Designing a minibinder for bacterial cyclic pyranopterin monophosphate synthase

The starting design is a helical minibinder of 72 residues, set against a largely helical patch of cyclic pyranopterin monophosphate synthase, a bacterial enzyme of molybdenum cofactor biosynthesis. Every structure and every verdict on binding here is computed rather than measured.

Target sequence: MTKKLSHYDSEGRARMVDVSSKRQTAREAEASAFVRMKPAVLRALPSNPKGDPLEVARMAGIMGAKRTSELIPMCHPLPLSHIAVTLRVCENGVAIASKVKTTAETGVEMEALVAASVAALTVYDMCKALDKGIEIREVMLERKSGGKSGDYERKKKRK

Starting design: GLSPEVEEALEEAAKNPTEETQEKLLEAAEKEFPAEYIAKLKEYRALFTNDKEAVELLRVFIKQLDAQRQNQ

This is the structural model for those sequences.
């Protein structure tokens, strides 16, 4: 039935309109980051004197997603329905993945990127005393869906 | 380690995650952690409207504060 288009015309009739561009749609995005550090630091994570870096980083990433519009000037506040941040210890670092979902008129790519970035910074902060050479690497958008610009999925490298 | 009062408040908040149990947890934590950290934790909690998620935040950060205190 009636989706209406556009803003009101000069006659004051609300065009009830084909407003597909005004519809809220389901949108999601996934991002990743990698925090490179010495294997010895990774093995010491359970006894890290500053506590539990992975749990703290996970919560920090979630809070980062919620605060994206405060940090990224062109981003509008969005009602985020789901924010997940996972951290996995690898041989030479910590792999971070974020996923953010909303029902809104704009996508959540920046929210996912900020979540991964803030989580990465938090891992850095909590491990820096043990390794001066920590690097935050490869903060990337991995996937998005929804929105008028279409879907995106980063091509995986063959191994 | 965490005092018995904070441990009990953590258990109650996990079992019954309400604004009231969160407030009691924060009150207990205020007695044994510096006020500036508790104020910051209250600010963080305000980002969460879901009580279970807010309790998870409080648990993670209160345990983190305890760990930092033990390693000074």
């Amino acid at each position: 039935m009636t989706k209406k288009l556009s803003h009101y015309d000069s006659e004051g009739r609300a065009r009830m309109v084909d407003v597909s561009s005004k519809r809220q749609t389901a949108r999601e995005a996934e991002a990743s980051a990698f925090v490179r550090m010495k294997p010895a630091v990774l093995r010491a994570l359970p006894s890290n004197p500053k506590g539990d870096p992975l749990e703290v980083a996970r919560m920090a990433g979630i809070m980062g997603a919620k605060r994206t519009s405060e940090l990224i000037p062109m981003c509008h506040p969005l009602p985020l329905s789901h924010i997940a941040v996972t951290l996995r210890v690898c041989e030479n670092g910590v792999a971070i993945a974020s996923k953010v979902k909303t029902t809104a008129e704009t996508g959540v790519e920046m929210e996912a990127l900020v979540a991964a970035s803030v989580a990465a910074l938090t891992v850095y902060d909590m491990c820096k005393a043990l390794d001066k050479g920590i690097e935050i690497r490869e903060v990337m958008l991995e996937r998005k869906s929804g929105g008028k610009s279409g879907d995106y999925e980063r091509k995986k490298k063959r191994k | 380690g965490l005092s018995p009062e904070v441990e009990e408040a953590l258990e109650e908040a996990a079992k019954n995650p309400t604004e009231e149990t969160q407030e009691k947890l924060l009150e207990a934590a205020e007695k044994e952690f510096p006020a500036e950290y508790i104020a910051k934790l209250k600010e963080y909690r305000a980002l969460f409207t879901n009580d279970k998620e807010a309790v998870e935040l409080l648990r993670v950060f209160i345990k983190q504060l305890d760990a930092q205190r033990q390693n000074q």

The binder meets the target with helix 3, helix 4 and the loop between them. Its Tyr44, Leu47, Phe48, Leu57, Val60 and Phe61 gather around a greasy surface formed by the target's Val56, Met59, Ile62 and Met63. At the rim, binder Glu56 pairs with target Arg58, and the backbone of binder Leu47 hydrogen-bonds to target Lys66. Further along helix 4, Gln64 and Asn71 reach the target loop containing Pro49, Lys50 and Gly51.

All mutations are in the binder. Each mutant is made from the current lead, initially the starting design, and compared with it.

1. Q: What does E43K/A67D do? A: Predicted binding is far weaker, and the lead is unchanged. The mutant has no reliable docked position. In the lead, binder Glu43 in helix 3 grazes target Arg67, and binder Ala67 in helix 4 grazes target Pro49 and Gly51. Lysine may be repelled by the arginine, and aspartate may be awkward against the loop, but their effects cannot be separated.

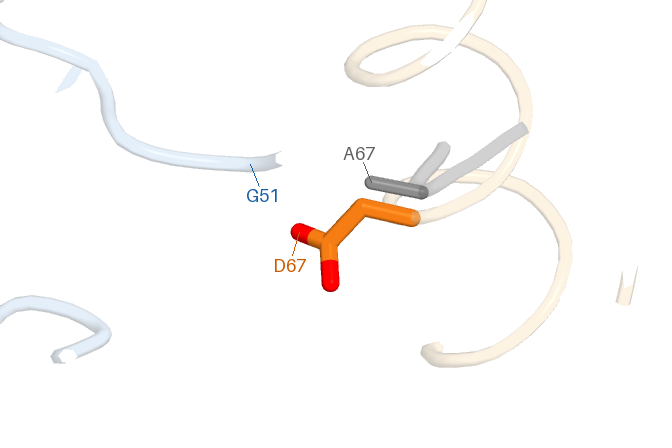
A67D near target Gly51, with the old side chain gray, the new one orange and target residues blue, as in all close-ups. Throughout, dashed lines are the polar contacts of just the one model drawn; the text goes by what most predictions agree on, which may be fewer bonds.

2. Q: How does F48K/A67H fare? A: It is predicted to be severely damaging and is dropped. Binder Phe48 reaches from its loop onto target Met59, Ile62, Met63 and Lys66. A lysine there would bring charge to a mostly nonpolar surface, next to another lysine. That could explain why no convincing complex emerges, although the bulkier histidine at binder position 67 may contribute.

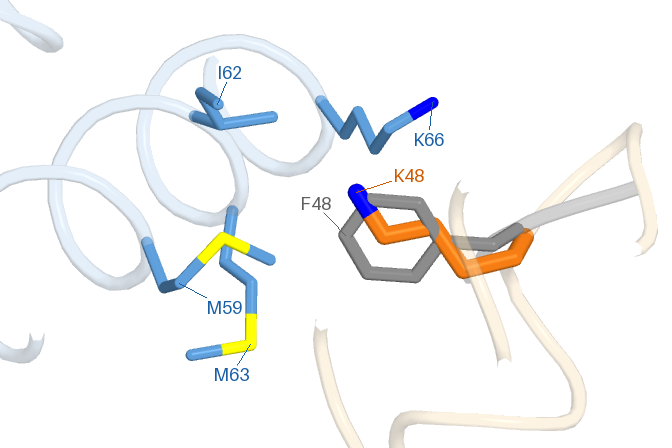
F48K, laid onto the earlier design's pose, with target Met59, Ile62, Met63 and Lys66.

3. Q: What follows from A14L/E56D? A: Predicted binding is stronger, and this mutant becomes the current lead. Binder position 14, in helix 1, stays clear of the target. In helix 4, Asp56 keeps the salt bridge to target Arg58, adds packing on target Met59 and avoids the glutamate's close approach to target Glu55. Binder Arg59 now pairs with that Glu55, while binder Phe48 loses touch with target Met59. The shorter acid probably suits this mix of charges, though it is not tested alone.

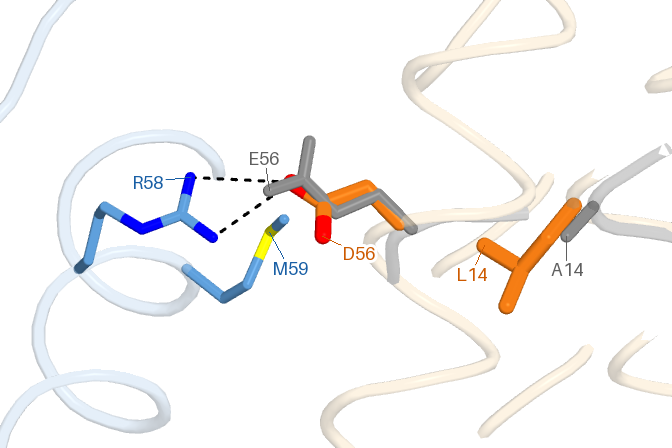
E56D and A14L, with target Arg58 and Met59.

4. Q: What is the effect of K15A/I38V/Q68I? A: The trio is predicted to be advantageous and is carried forward. Binder positions 15 and 38, in helices 1 and 3, make no lasting target contact. In helix 4, Gln68 only brushes target Lys50, whereas Ile68 packs against it, plausibly using the hydrocarbon part of the lysine side chain. Binder Glu43 also gains a salt bridge to target Arg67 and binder Phe48 regains target Met59, while binder Gln64 loses a hydrogen bond to the backbone of target Asp52. The credit belongs to the set.

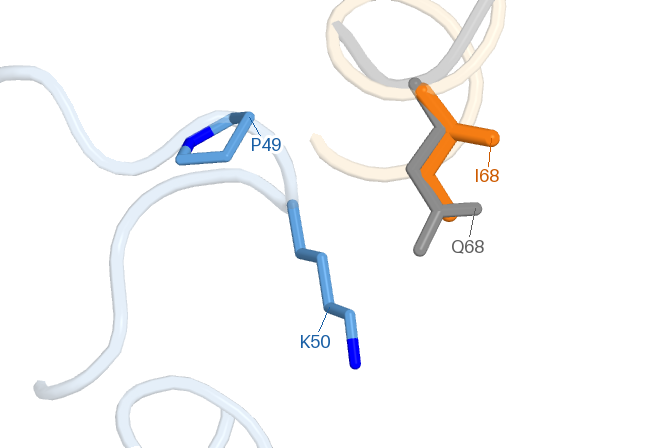
Q68I with target Pro49 and Lys50.

5. Q: How does V6T/Q22I/F61S compare with the current lead? A: Its predicted binding is weaker, so it is set aside. Binder positions 6 and 22, in helices 1 and 2, are off the interface. Binder Phe61 in helix 4 lies on target Met59 and Met63, and serine holds neither. Flexible methionine side chains fit well against aromatic rings, making the missing ring the likeliest cause.

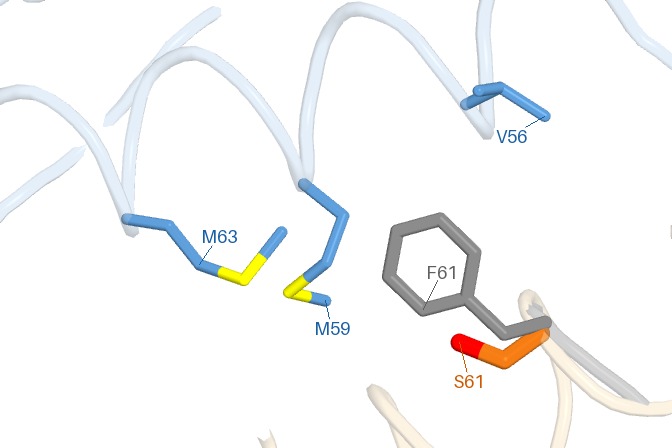
F61S with target Val56, Met59 and Met63.

6. Q: What happens with E36D/D51P/F61S? A: This combination is predicted to be heavily damaging and is not kept. Binder Ser61 again leaves both target methionines, while binder positions 36 and 51 have no steady target contact before or after. Contacts do not explain why the loss exceeds that of mutant 5. The other mutations might affect the binder's own fold.

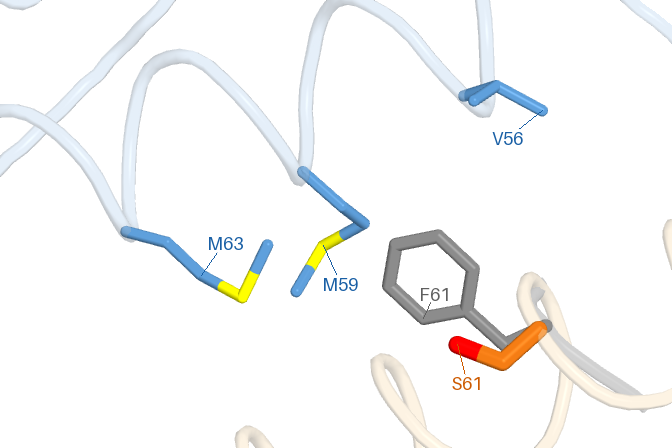
F61S with target Val56, Met59 and Met63.

7. Q: What does L57Y/F61G/N71G give? A: Much weaker predicted binding, so the lead stands. All three sites are in binder helix 4. Tyr57 covers target Met59 and Met63 as leucine does, but Gly61 gives up those same residues and Gly71 lets go of target Pro49. The salt bridge from binder Glu43 to target Arg67 also disappears. Two glycines remove packing and may loosen the helix, so the result says little about tyrosine itself.

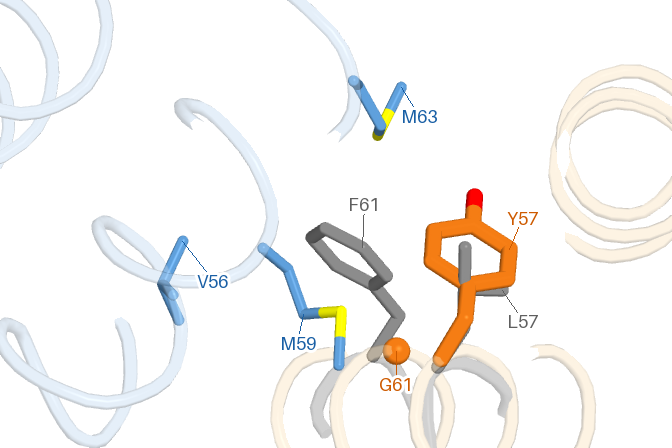
L57Y and F61G with target Val56, Met59 and Met63.

8. Q: How does V60Y/A67F turn out? A: It is predicted to be very damaging and is discarded. Binder Val60 nestles against target Glu55, Val56 and Met59, and binder Ala67 skims the target loop from Pro49 to Gly51. With rings at both sites, the mutant cannot be placed with confidence. Either ring could be too large to let helix 4 lie against the target.

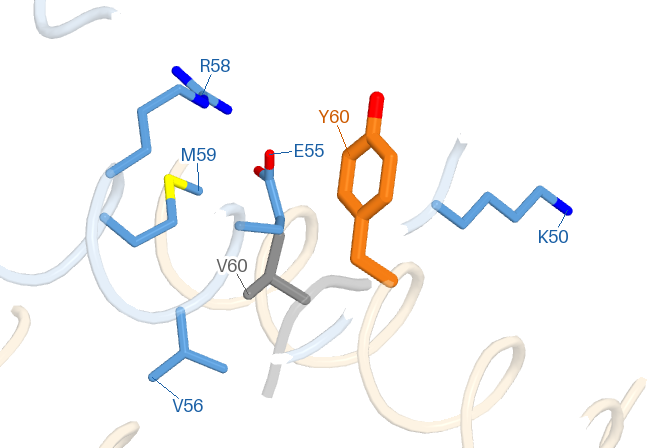
V60Y with target Lys50, Glu55, Val56, Arg58 and Met59.

9. Q: What comes of R59T/F61W? A: Predicted binding falls sharply, and the current lead stays. No dependable pose is found. Binder Arg59 in helix 4 lies near the like-charged target Arg58 but forms a salt bridge with target Glu55, which threonine cannot do. Tryptophan remains aromatic yet may overfill the space binder Phe61 occupies on target Met59 and Met63. Either change could be responsible.

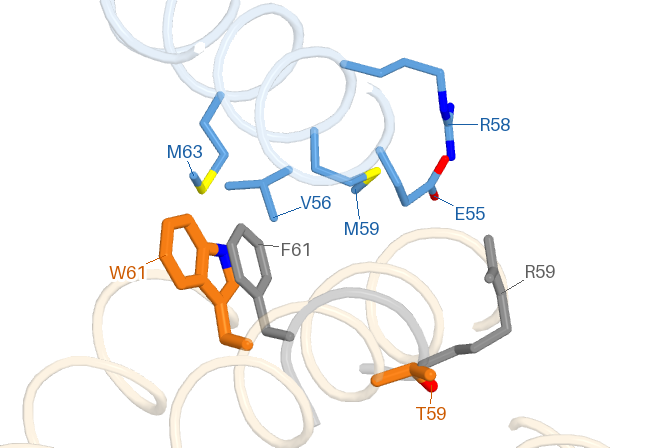
F61W and R59T with target Glu55, Val56, Arg58, Met59 and Met63.

10. Q: Where does F48Y/A67K leave the design? A: With far weaker predicted binding, so neither mutation is adopted. The docking becomes uncertain. Tyrosine adds just a hydroxyl to binder Phe48, but that group may fit poorly among target Met59, Ile62 and Met63. Binder Lys67 would also put a long, positive side chain near target Lys50. All four replacements of binder Ala67 so far accompany a lost pose, which suggests limited room, though each comes with a second mutation.

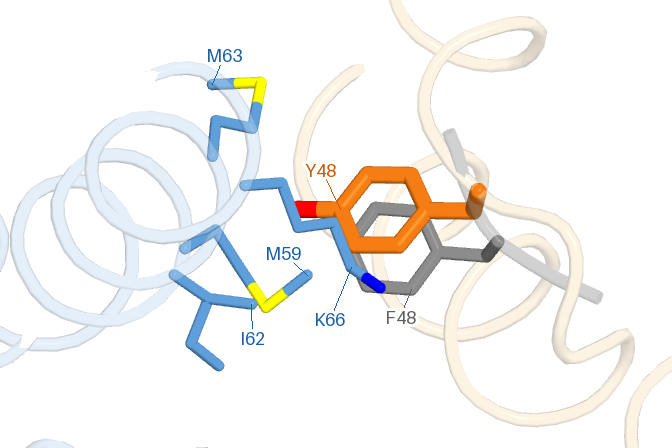
F48Y with target Met59, Ile62, Met63 and Lys66.

11. Q: What is the outcome of E43Q/F48L? A: The pair is predicted to be strongly damaging and is left behind. Neutral binder Gln43 loses the salt bridge to target Arg67. Binder Leu48 keeps target Met63 and Lys66 but no longer reaches target Met59 or Ile62, and the backbone hydrogen bond from binder Leu47 to target Lys66 goes too. Being hydrophobic may not be enough at this position, where phenylalanine spans more of the patch.

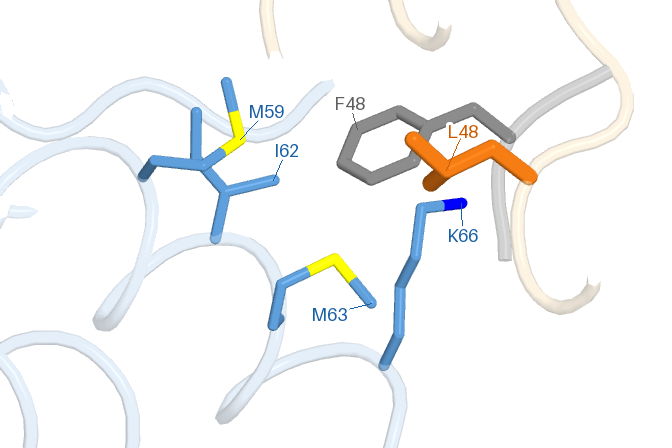
F48L with target Met59, Ile62, Met63 and Lys66.

12. Q: How does A35P/L57M perform? A: Predicted binding is stronger, and the mutant takes over as the current lead. Binder position 35, in helix 3, is away from the target. Binder Met57 packs on target Met59 alone, where leucine also touches target Met63, and the salt bridge from binder Glu43 to target Arg67 is lost. The contacts therefore do not explain the gain. Methionine may settle more comfortably, or proline may steady the start of its helix. The lost salt bridge appears dispensable.

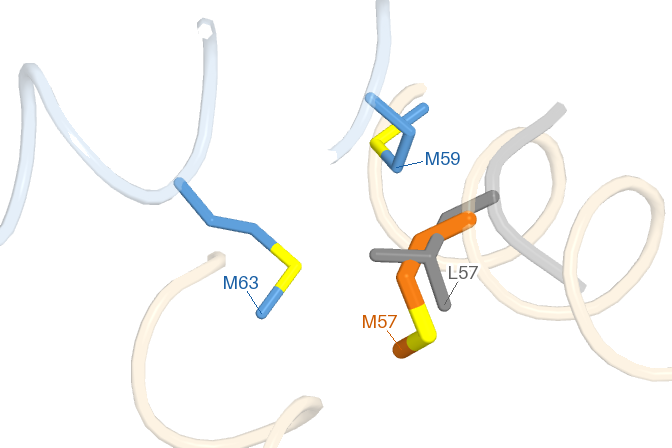
L57M with target Met59 and Met63.

13. Q: What does L47F/E53K change? A: It makes predicted binding much weaker and is not retained. No trustworthy pose remains. Binder Leu47 in helix 3 packs on target Met63 and Arg67 while its backbone bonds to target Lys66, an arrangement a larger ring could disturb. Binder Glu53 in helix 4 lightly touches that same Lys66, so reversing its charge could add repulsion.

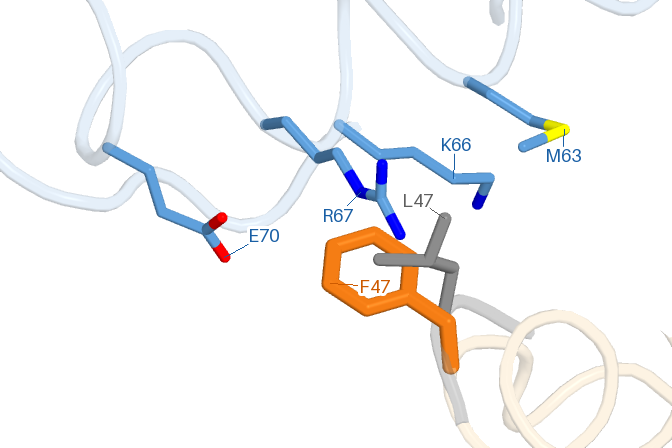
L47F, laid onto the earlier design's pose, with target Met63, Lys66, Arg67 and Glu70.

14. Q: What results from E8A/Y44N/D51P? A: The set is predicted to be damaging, and the lead is unchanged. Binder positions 8 and 51 have no steady contact with the target. In helix 3, Asn44 still touches target Met63, as tyrosine does, and adds a hydrogen bond to target Arg67. That bond may not repay the loss of a broad ring against methionine, though the accompanying mutations could also carry a cost.

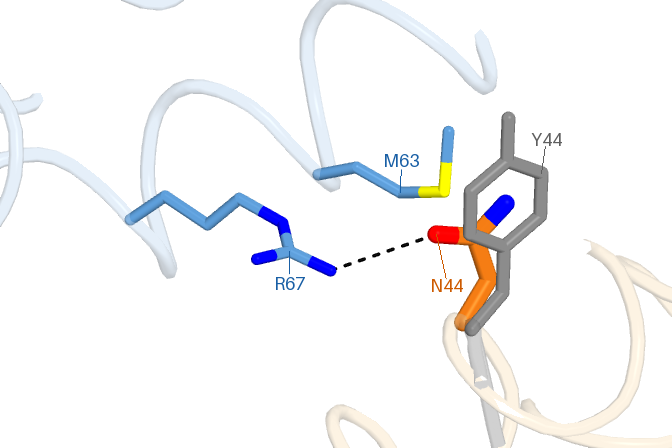
Y44N with target Met63 and Arg67.

15. Q: How does M57F/I68M/N71Q do? A: Predicted binding is far weaker, so it is passed over. Binder Phe57 touches target Met63 as well as Met59, and binder Gln71 preserves the contact with target Pro49. Binder Met68, however, loses isoleucine's packing on target Lys50. That loss, or crowding by the ring, may matter, but the contacts hardly account for so large a drop.

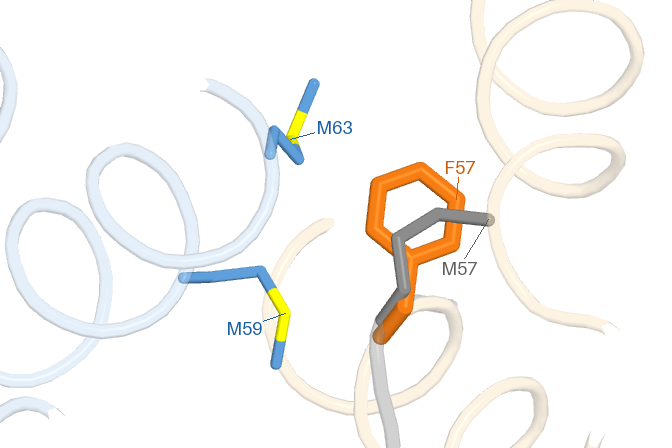
M57F with target Met59 and Met63.

16. Q: What is the verdict on Q22V/Y44N? A: It is predicted to be severely damaging, and the current lead holds. Binder Gln22 is off the interface, while binder Tyr44 rests on target Met63. Unlike mutant 14, this one has no well-defined pose. Both setbacks point to the tyrosine's value, but their different sizes suggest that the companion mutations matter too.

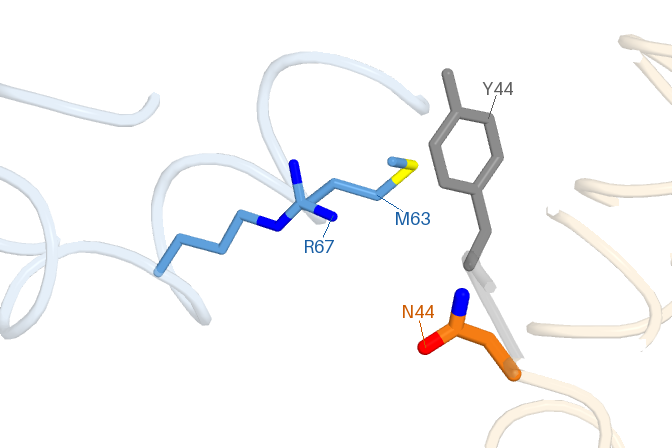
Y44N, laid onto the earlier design's pose, with target Met63 and Arg67.

The best design overall is mutant 12, which carries A14L/K15A/A35P/I38V/E56D/L57M/Q68I. Its predicted binding is far stronger than that of the starting design, and its interface is modelled with confidence.

Final design: GLSPEVEEALEEALANPTEETQEKLLEAAEKEFPPEYVAKLKEYRALFTNDKEAVDMLRVFIKQLDAIRQNQ

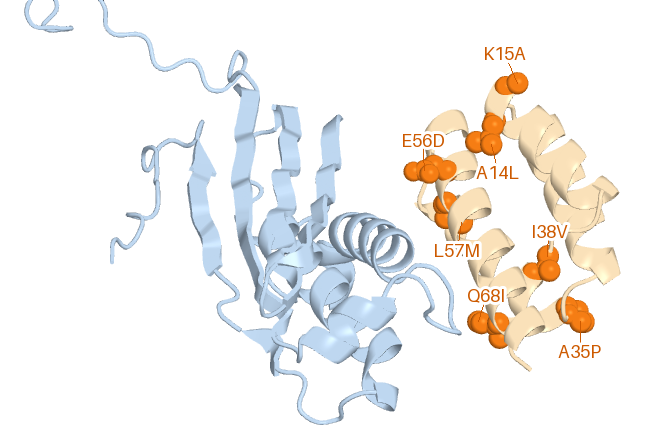
The whole final complex, with the target pale blue, the binder pale orange and side chains that differ from the start as orange spheres.

The predictions favor a closely fitted nonpolar cover over target Val56, Met59, Ile62 and Met63. On the binder, that means phenylalanine at 48 and 61, tyrosine at 44, leucine at 47, a compact valine at 60 and a flexible methionine at 57. At the rim, they favor binder Asp56 facing target Arg58 and binder Arg59 facing target Glu55. Along the target loop, they favor binder Gln64 bonded to the backbone of Lys50, binder Ile68 packed on that lysine, binder Asn71 on Pro49 and a small alanine at binder position 67.

Since every mutant combines changes, the warnings are inferences. The predictions argue against shrinking or polarizing the binder's aromatic residues at 44, 48 and 61, adding bulk at 47, 57, 60, 61 or 67, and placing positive charge opposite target Lys66 or Arg67.